User: Which surface of the target does this nanobody cover? The target is a redoxin family protein from Pseudomonadota.

Target: ATVPQALFSLKTPDNRPASVFLKKDKPTLIKFWASWCPLCLSELGQTEKWAQDAKFSSANLITVASPGFLHEKKDGDFQKWYAGLNYPKLPVVTDNGGTIAQSLNISVYPSWALI

Starting nanobody: QVQLQESGGGLVQAGGSLRLSCAASGRSFSLLIMGWFRQAPGKEREFVAAVNRIFGNTYYADSVKGRFTISRDNAKNTVFLQMNSLKPEDTAVYYCAGSNVQPGGFTAGSFAYWGKGTQVTVSS

Model: It covers a largely hydrophobic patch: the target's strand residues Leu29, Trp112, Ala113 and Leu114, bordered by helical Trp50 and loop residues Phe56 and Ile106. Every structure and binding outcome here is computed, not measured. Numbering is sequential along each chain. Replaced residues are always the binder's, and those they touch are the target's. Each round is compared with the parent, the best design so far.

User: In CDR1, Leu32 packs against Trp112, Ala113 and Leu114. Does Leu32→Ile favour or disfavour binding?

Model: It strongly disfavours predicted binding, leaving no reliable pose. Isoleucine is equally large but branches nearer the backbone, so shape probably matters here.

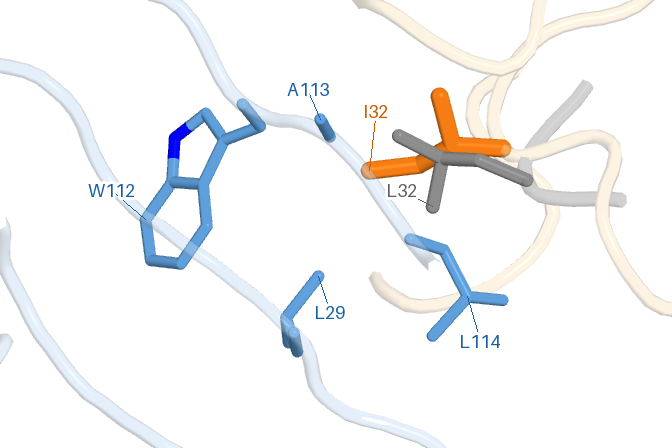
Leu32→Ile beside target Leu29, Trp112, Ala113 and Leu114, with the old side chain gray, the new orange and the target blue. Here and below, any dashes link polar atoms that lie close in one sampled model; a bond that most other predictions lack is treated as absent in the text.

User: CDR2's Phe55 rests against Leu29, Trp50, Phe56 and Trp112. True or false: Leu32→Phe/Phe55→Trp strengthens binding.

Model: False; predicted binding gets much weaker, with no dependable placement. Either larger side chain could crowd the patch.

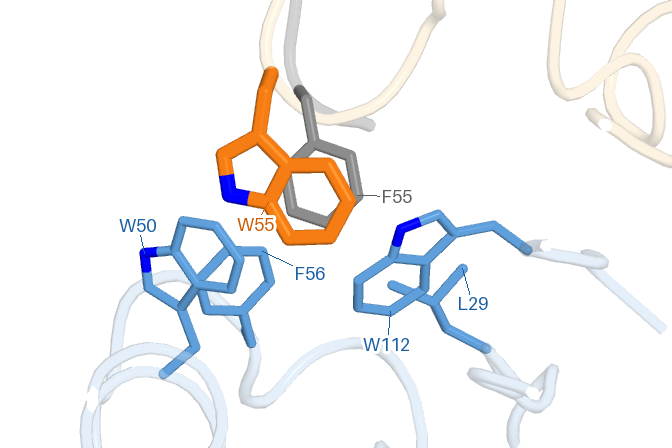
Phe55→Trp with target Leu29, Trp50, Phe56 and Trp112.

User: CDR3's Gln102 makes a backbone-to-backbone hydrogen bond with Trp112. Does Phe55→Leu/Gln102→Phe raise, lower or preserve binding?

Model: It raises predicted binding and becomes the parent. Leu55 keeps the same partners, while Phe102 retains the bond and adds packing against Trp112. The binder's Leu32 and Ile54 gain target Leu29, though Ile54 loses Phe56. Closer seating and aromatic contact may both contribute.

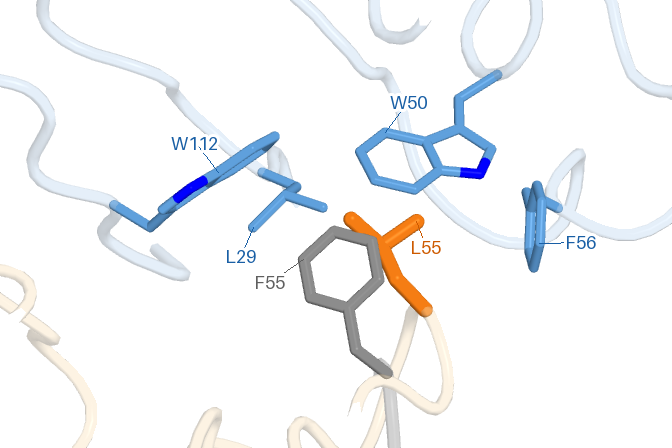
Phe55→Leu with target Leu29, Trp50, Phe56 and Trp112.

User: Asn57 in CDR2 only grazes Trp50. Is Asn57→Tyr favourable?

Model: It is heavily disfavoured in the prediction, and the pose becomes uncertain. This edge may lack room for a large side chain.

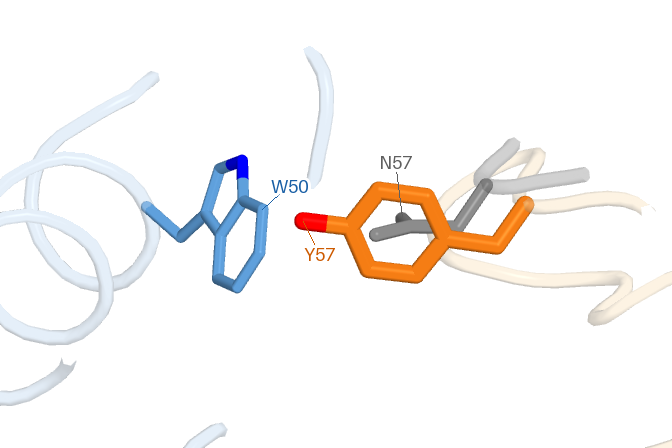
Asn57→Tyr near target Trp50.

User: CDR1's Leu31 brushes Leu114. True or false: Leu31→Val/Leu32→Val strengthens binding.

Model: False; modelled binding is far weaker, without a convincing pose. Val32 is shorter and branches like isoleucine, so it is the likelier cause, though not isolated.

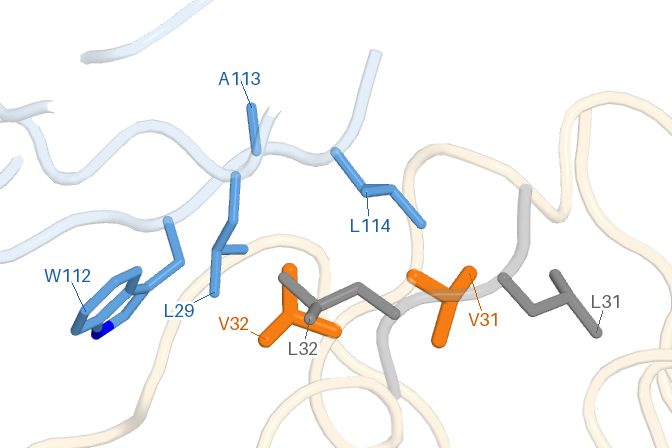
Leu31→Val/Leu32→Val with target Leu29, Trp112, Ala113 and Leu114.

User: At those same contacts, does Leu31→Ile/Leu32→Phe raise, lower or preserve binding?

Model: It sharply lowers predicted binding, and no clear arrangement emerges. Phe32 appears in both this setback and an earlier one, suggesting a ring fits poorly.

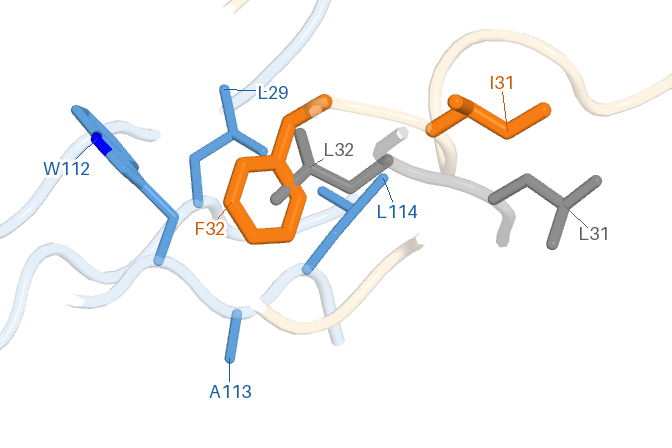
Leu31→Ile/Leu32→Phe with target Leu29, Trp112, Ala113 and Leu114.

User: CDR3's Pro103 lightly touches Val108, Pro110 and Ser111, as Asn57 does Trp50. Does Asn57→Trp/Pro103→Leu favour binding?

Model: It strongly disfavours computed binding, with no trustworthy pose. Both replacements add bulk at the margins, and either might obstruct docking.

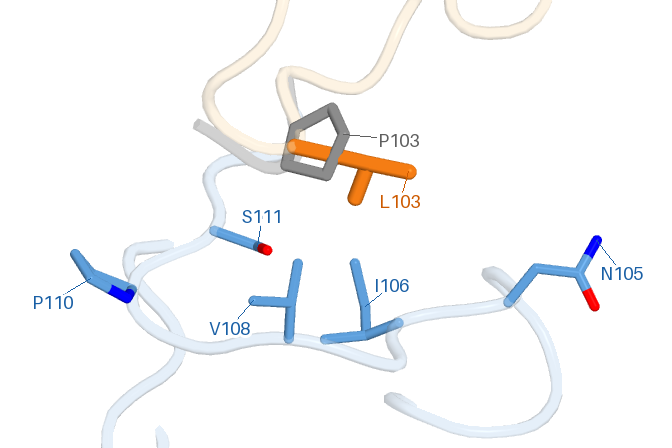
Pro103→Leu near target Val108, Pro110 and Ser111.

User: The binder's Phe29, in CDR1, now skims Leu114, while CDR2's Ile54 packs against target Leu29 and Leu114. True or false: Phe29→Asp/Ile54→Leu strengthens binding.

Model: False; predicted binding gets weaker and the placement is doubtful. A charge near the hydrophobic patch or altered branching at 54 could be responsible.

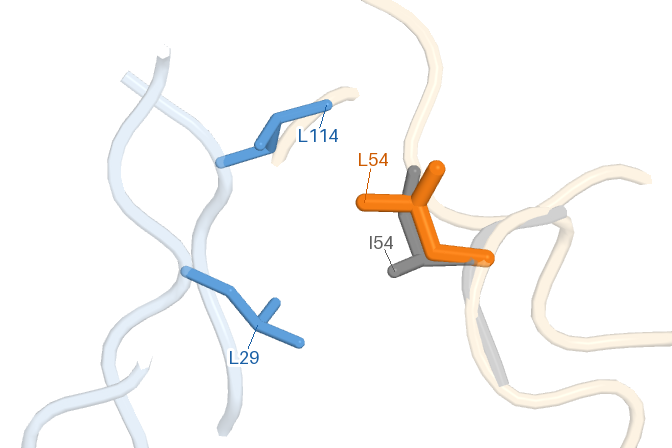
Ile54→Leu with target Leu29 and Leu114.

User: Leu32 and Phe102 both lie against Trp112. Does Leu32→Met/Phe102→Tyr raise, lower or preserve binding?

Model: It greatly lowers modelled binding, leaving the pose unresolved. Flexible methionine may not reproduce leucine's fit, or tyrosine's hydroxyl may interfere.

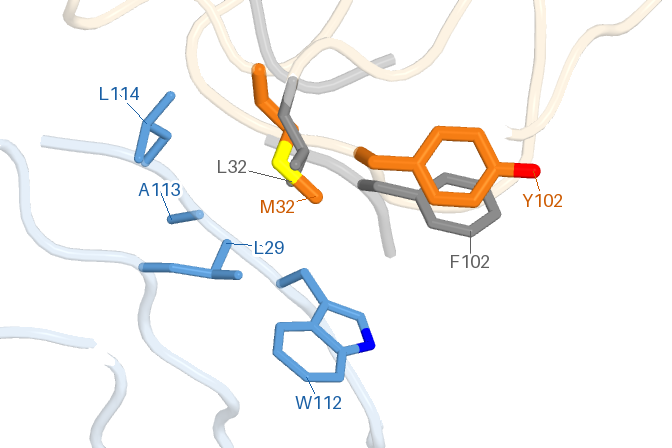
Leu32→Met/Phe102→Tyr with target Leu29, Trp112, Ala113 and Leu114.

User: The binder's Gly104, in CDR3, just reaches Pro110. Is Phe102→Tyr/Gly104→Ala favourable?

Model: It is strongly unfavourable in the prediction, with no settled pose. Tyr102 is again suspect, but the loop might also need glycine's backbone freedom.

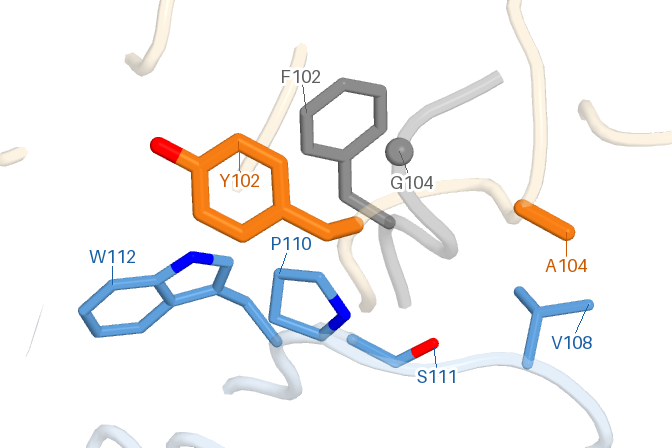
Phe102→Tyr/Gly104→Ala laid onto the parent's pose, with target Pro110 and Trp112.

User: Ile54 meets Leu29 and Leu114, and Asn57 borders Trp50. True or false: Ile54→Ser/Asn57→Arg strengthens binding.

Model: False; expected binding falls steeply and docking becomes unreliable. Serine gives up hydrophobic surface and arginine adds bulk and charge, so either could be responsible.

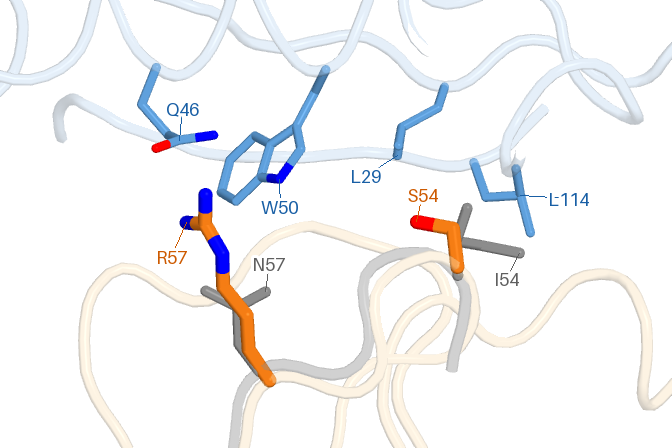
Ile54→Ser/Asn57→Arg laid onto the parent's pose, with target Leu29, Trp50 and Leu114.

User: CDR1's Ser30 now only brushes Leu114. Does Ser30→Arg raise, lower or preserve binding?

Model: It roughly preserves predicted binding, and the parent stays. Arg30 touches Leu114 just as lightly, probably leaving its charge in solvent.

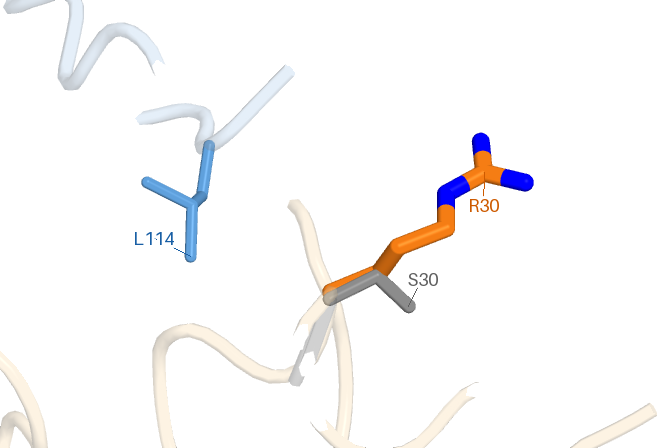
Ser30→Arg near target Leu114.

User: In CDR3, Val101 grazes Leu104, Ile106, Trp112 and Ala113, and the binder's Ser110 has no lasting contact. Does Val101→Ile/Ser110→Thr favour binding?

Model: It favours predicted binding and is carried forward. Ile101 packs against target Leu104 and Ala113, while Thr110 still makes no steady contact. Isoleucine's extra carbon plausibly fills a gap, though the replacements are not separated.

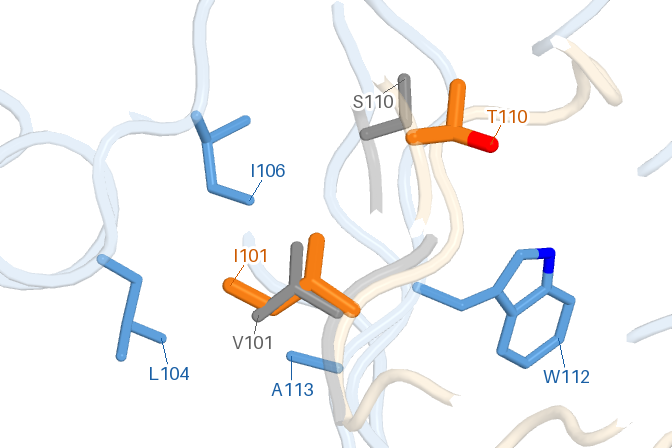
Val101→Ile/Ser110→Thr with target Leu104, Ile106, Trp112 and Ala113.

User: Returning to the pair against Trp112, true or false: Leu32→Tyr/Phe102→Lys strengthens binding.

Model: False; computed binding is much weaker, with no credible pose. A ring at 32 and a charge at 102 may both disrupt hydrophobic packing.

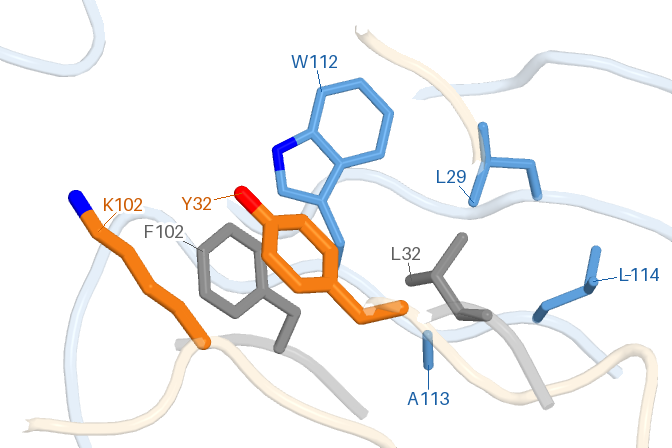
Leu32→Tyr/Phe102→Lys with target Leu29, Trp112, Ala113 and Leu114.

User: Leu55 contacts Leu29, Trp50, Phe56 and Trp112, sharing the last with Phe102. Does Leu55→Val/Phe102→Leu raise, lower or preserve binding?

Model: It lowers predicted binding severely, and the pose is uncertain. Valine may fall short of its partners, and leucine lacks the flat ring that met Trp112.

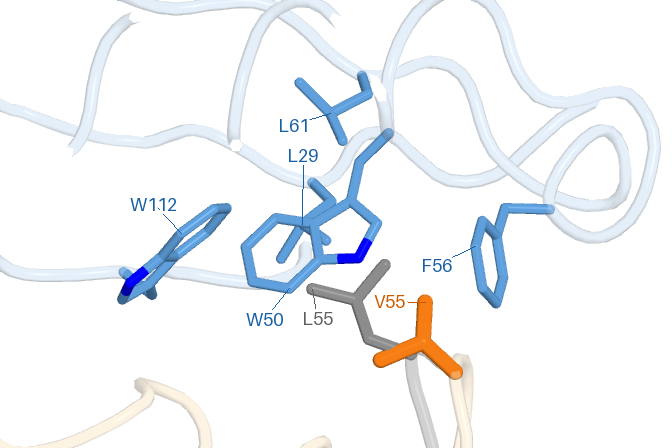
Leu55→Val laid onto the parent's pose, with target Leu29, Trp50, Phe56 and Trp112.

User: Given Ile54's packing against Leu29 and Leu114, is Ile54→Lys favourable?

Model: It strongly disfavours modelled binding, giving no reliable placement. Lysine probably loses isoleucine's fit while bringing a charge between two target leucines.

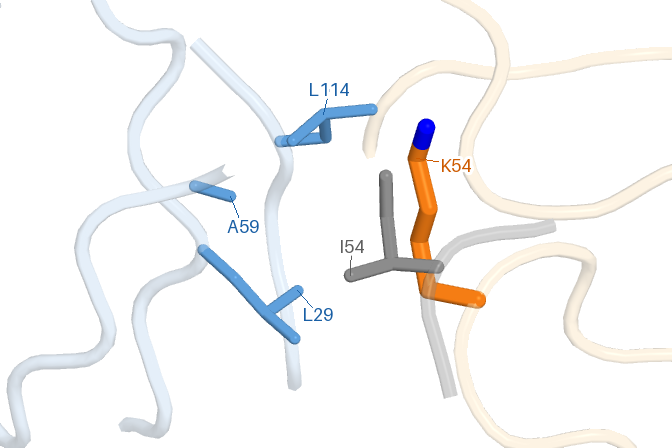
Ile54→Lys with target Leu29, Ala59 and Leu114.

User: Pro103 still skims Val108, Pro110 and Ser111. True or false: Pro103→Ala strengthens binding.

Model: True, predicted binding improves, making this the parent. Ala103 packs against Ser111, and the binder's Ile101 gains Ile106. A small residue without proline's rigid ring may let the loop settle closer, which leucine's bulk might prevent.

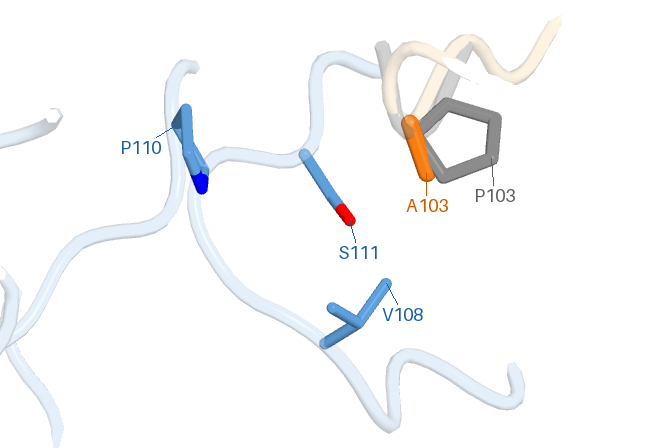
Pro103→Ala with target Val108, Pro110 and Ser111.

User: Ser30 brushes Leu114, and Phe102 both bonds to and packs against Trp112. Does Ser30→Ile/Phe102→Ser raise, lower or preserve binding?

Model: It lowers predicted binding. Ile30 stays peripheral. Ser102 keeps the backbone bond but loses the packing, and the binder's Ala103 loses its packing against Ser111. The ring therefore seems to add something beyond the bond, although Ile30 could contribute.

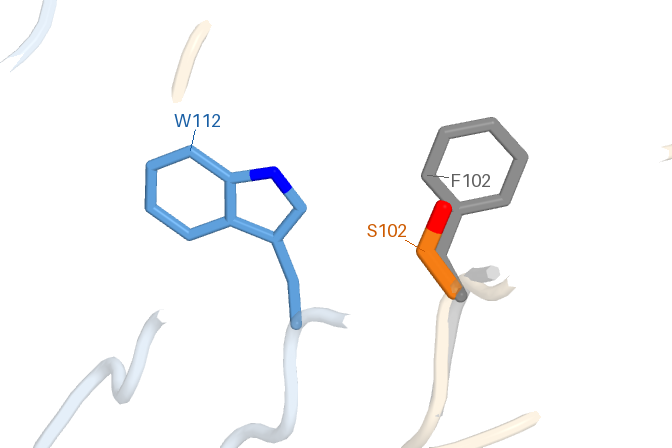
Phe102→Ser with target Trp112.

User: CDR3's Ser99 has no persistent contact, and Ser30 only a faint one with Leu114. Does Ser30→Arg/Ser99→Thr favour binding?

Model: It favours predicted binding and is kept. Neither position gains contacts, and the binder's Leu32 and Ile101 lose packing against Ala113 and Ile106 respectively, so contacts do not explain the gain. Arg30 alone was neutral in an earlier parent, which hints at Thr99 or the combination.

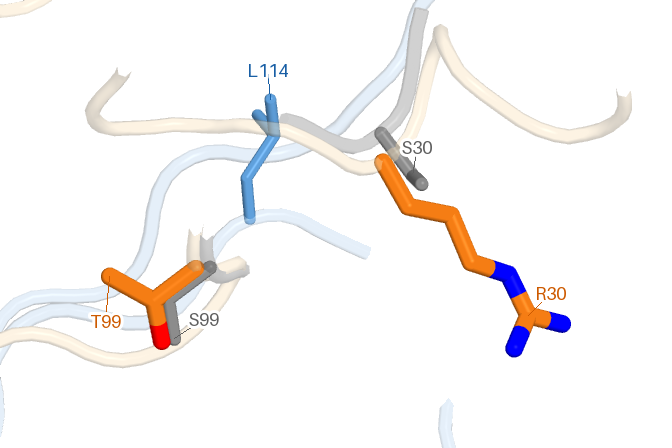
Ser30→Arg/Ser99→Thr near target Leu114.

User: Which design is best overall, and what does this target want?

Model: The best carries Ser30→Arg/Phe55→Leu/Ser99→Thr/Val101→Ile/Gln102→Phe/Pro103→Ala/Ser110→Thr. It has a confidently modelled interface and is predicted to bind far better than the start.

Final nanobody: QVQLQESGGGLVQAGGSLRLSCAASGRSFRLLIMGWFRQAPGKEREFVAAVNRILGNTYYADSVKGRFTISRDNAKNTVFLQMNSLKPEDTAVYYCAGTNIFAGGFTAGTFAYWGKGTQVTVSS

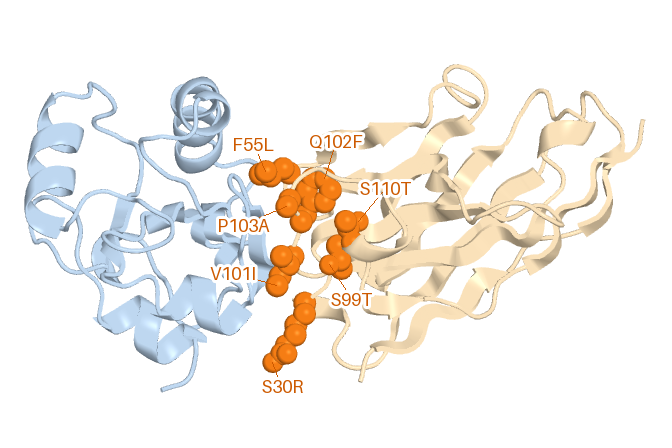
The final complex, with the target pale blue, the binder pale orange and changed side chains as orange spheres.

The predictions favour closely fitted aliphatic side chains on the binder: Leu32 against target Leu29, Trp112 and Leu114; Ile54 against the same two leucines; and Leu55 against Leu29, Trp50, Phe56 and Trp112.

In CDR3, they favour backbone hydrogen bonds from Asn100 to target Leu114 and from Phe102 to Trp112, with Ile101 against target Leu104 and Ala113, and a small Ala103 against Ser111. Phenylalanine appears preferable at 102, though its packing is not evident in the final model and every replacement there came paired. Binder position 30 tolerates arginine.

They argue against replacing the binder's Leu32, even with its isomer, putting a charge at 54 or enlarging Asn57. Less certainly, they discourage tryptophan or valine at 55 and bulk at 103.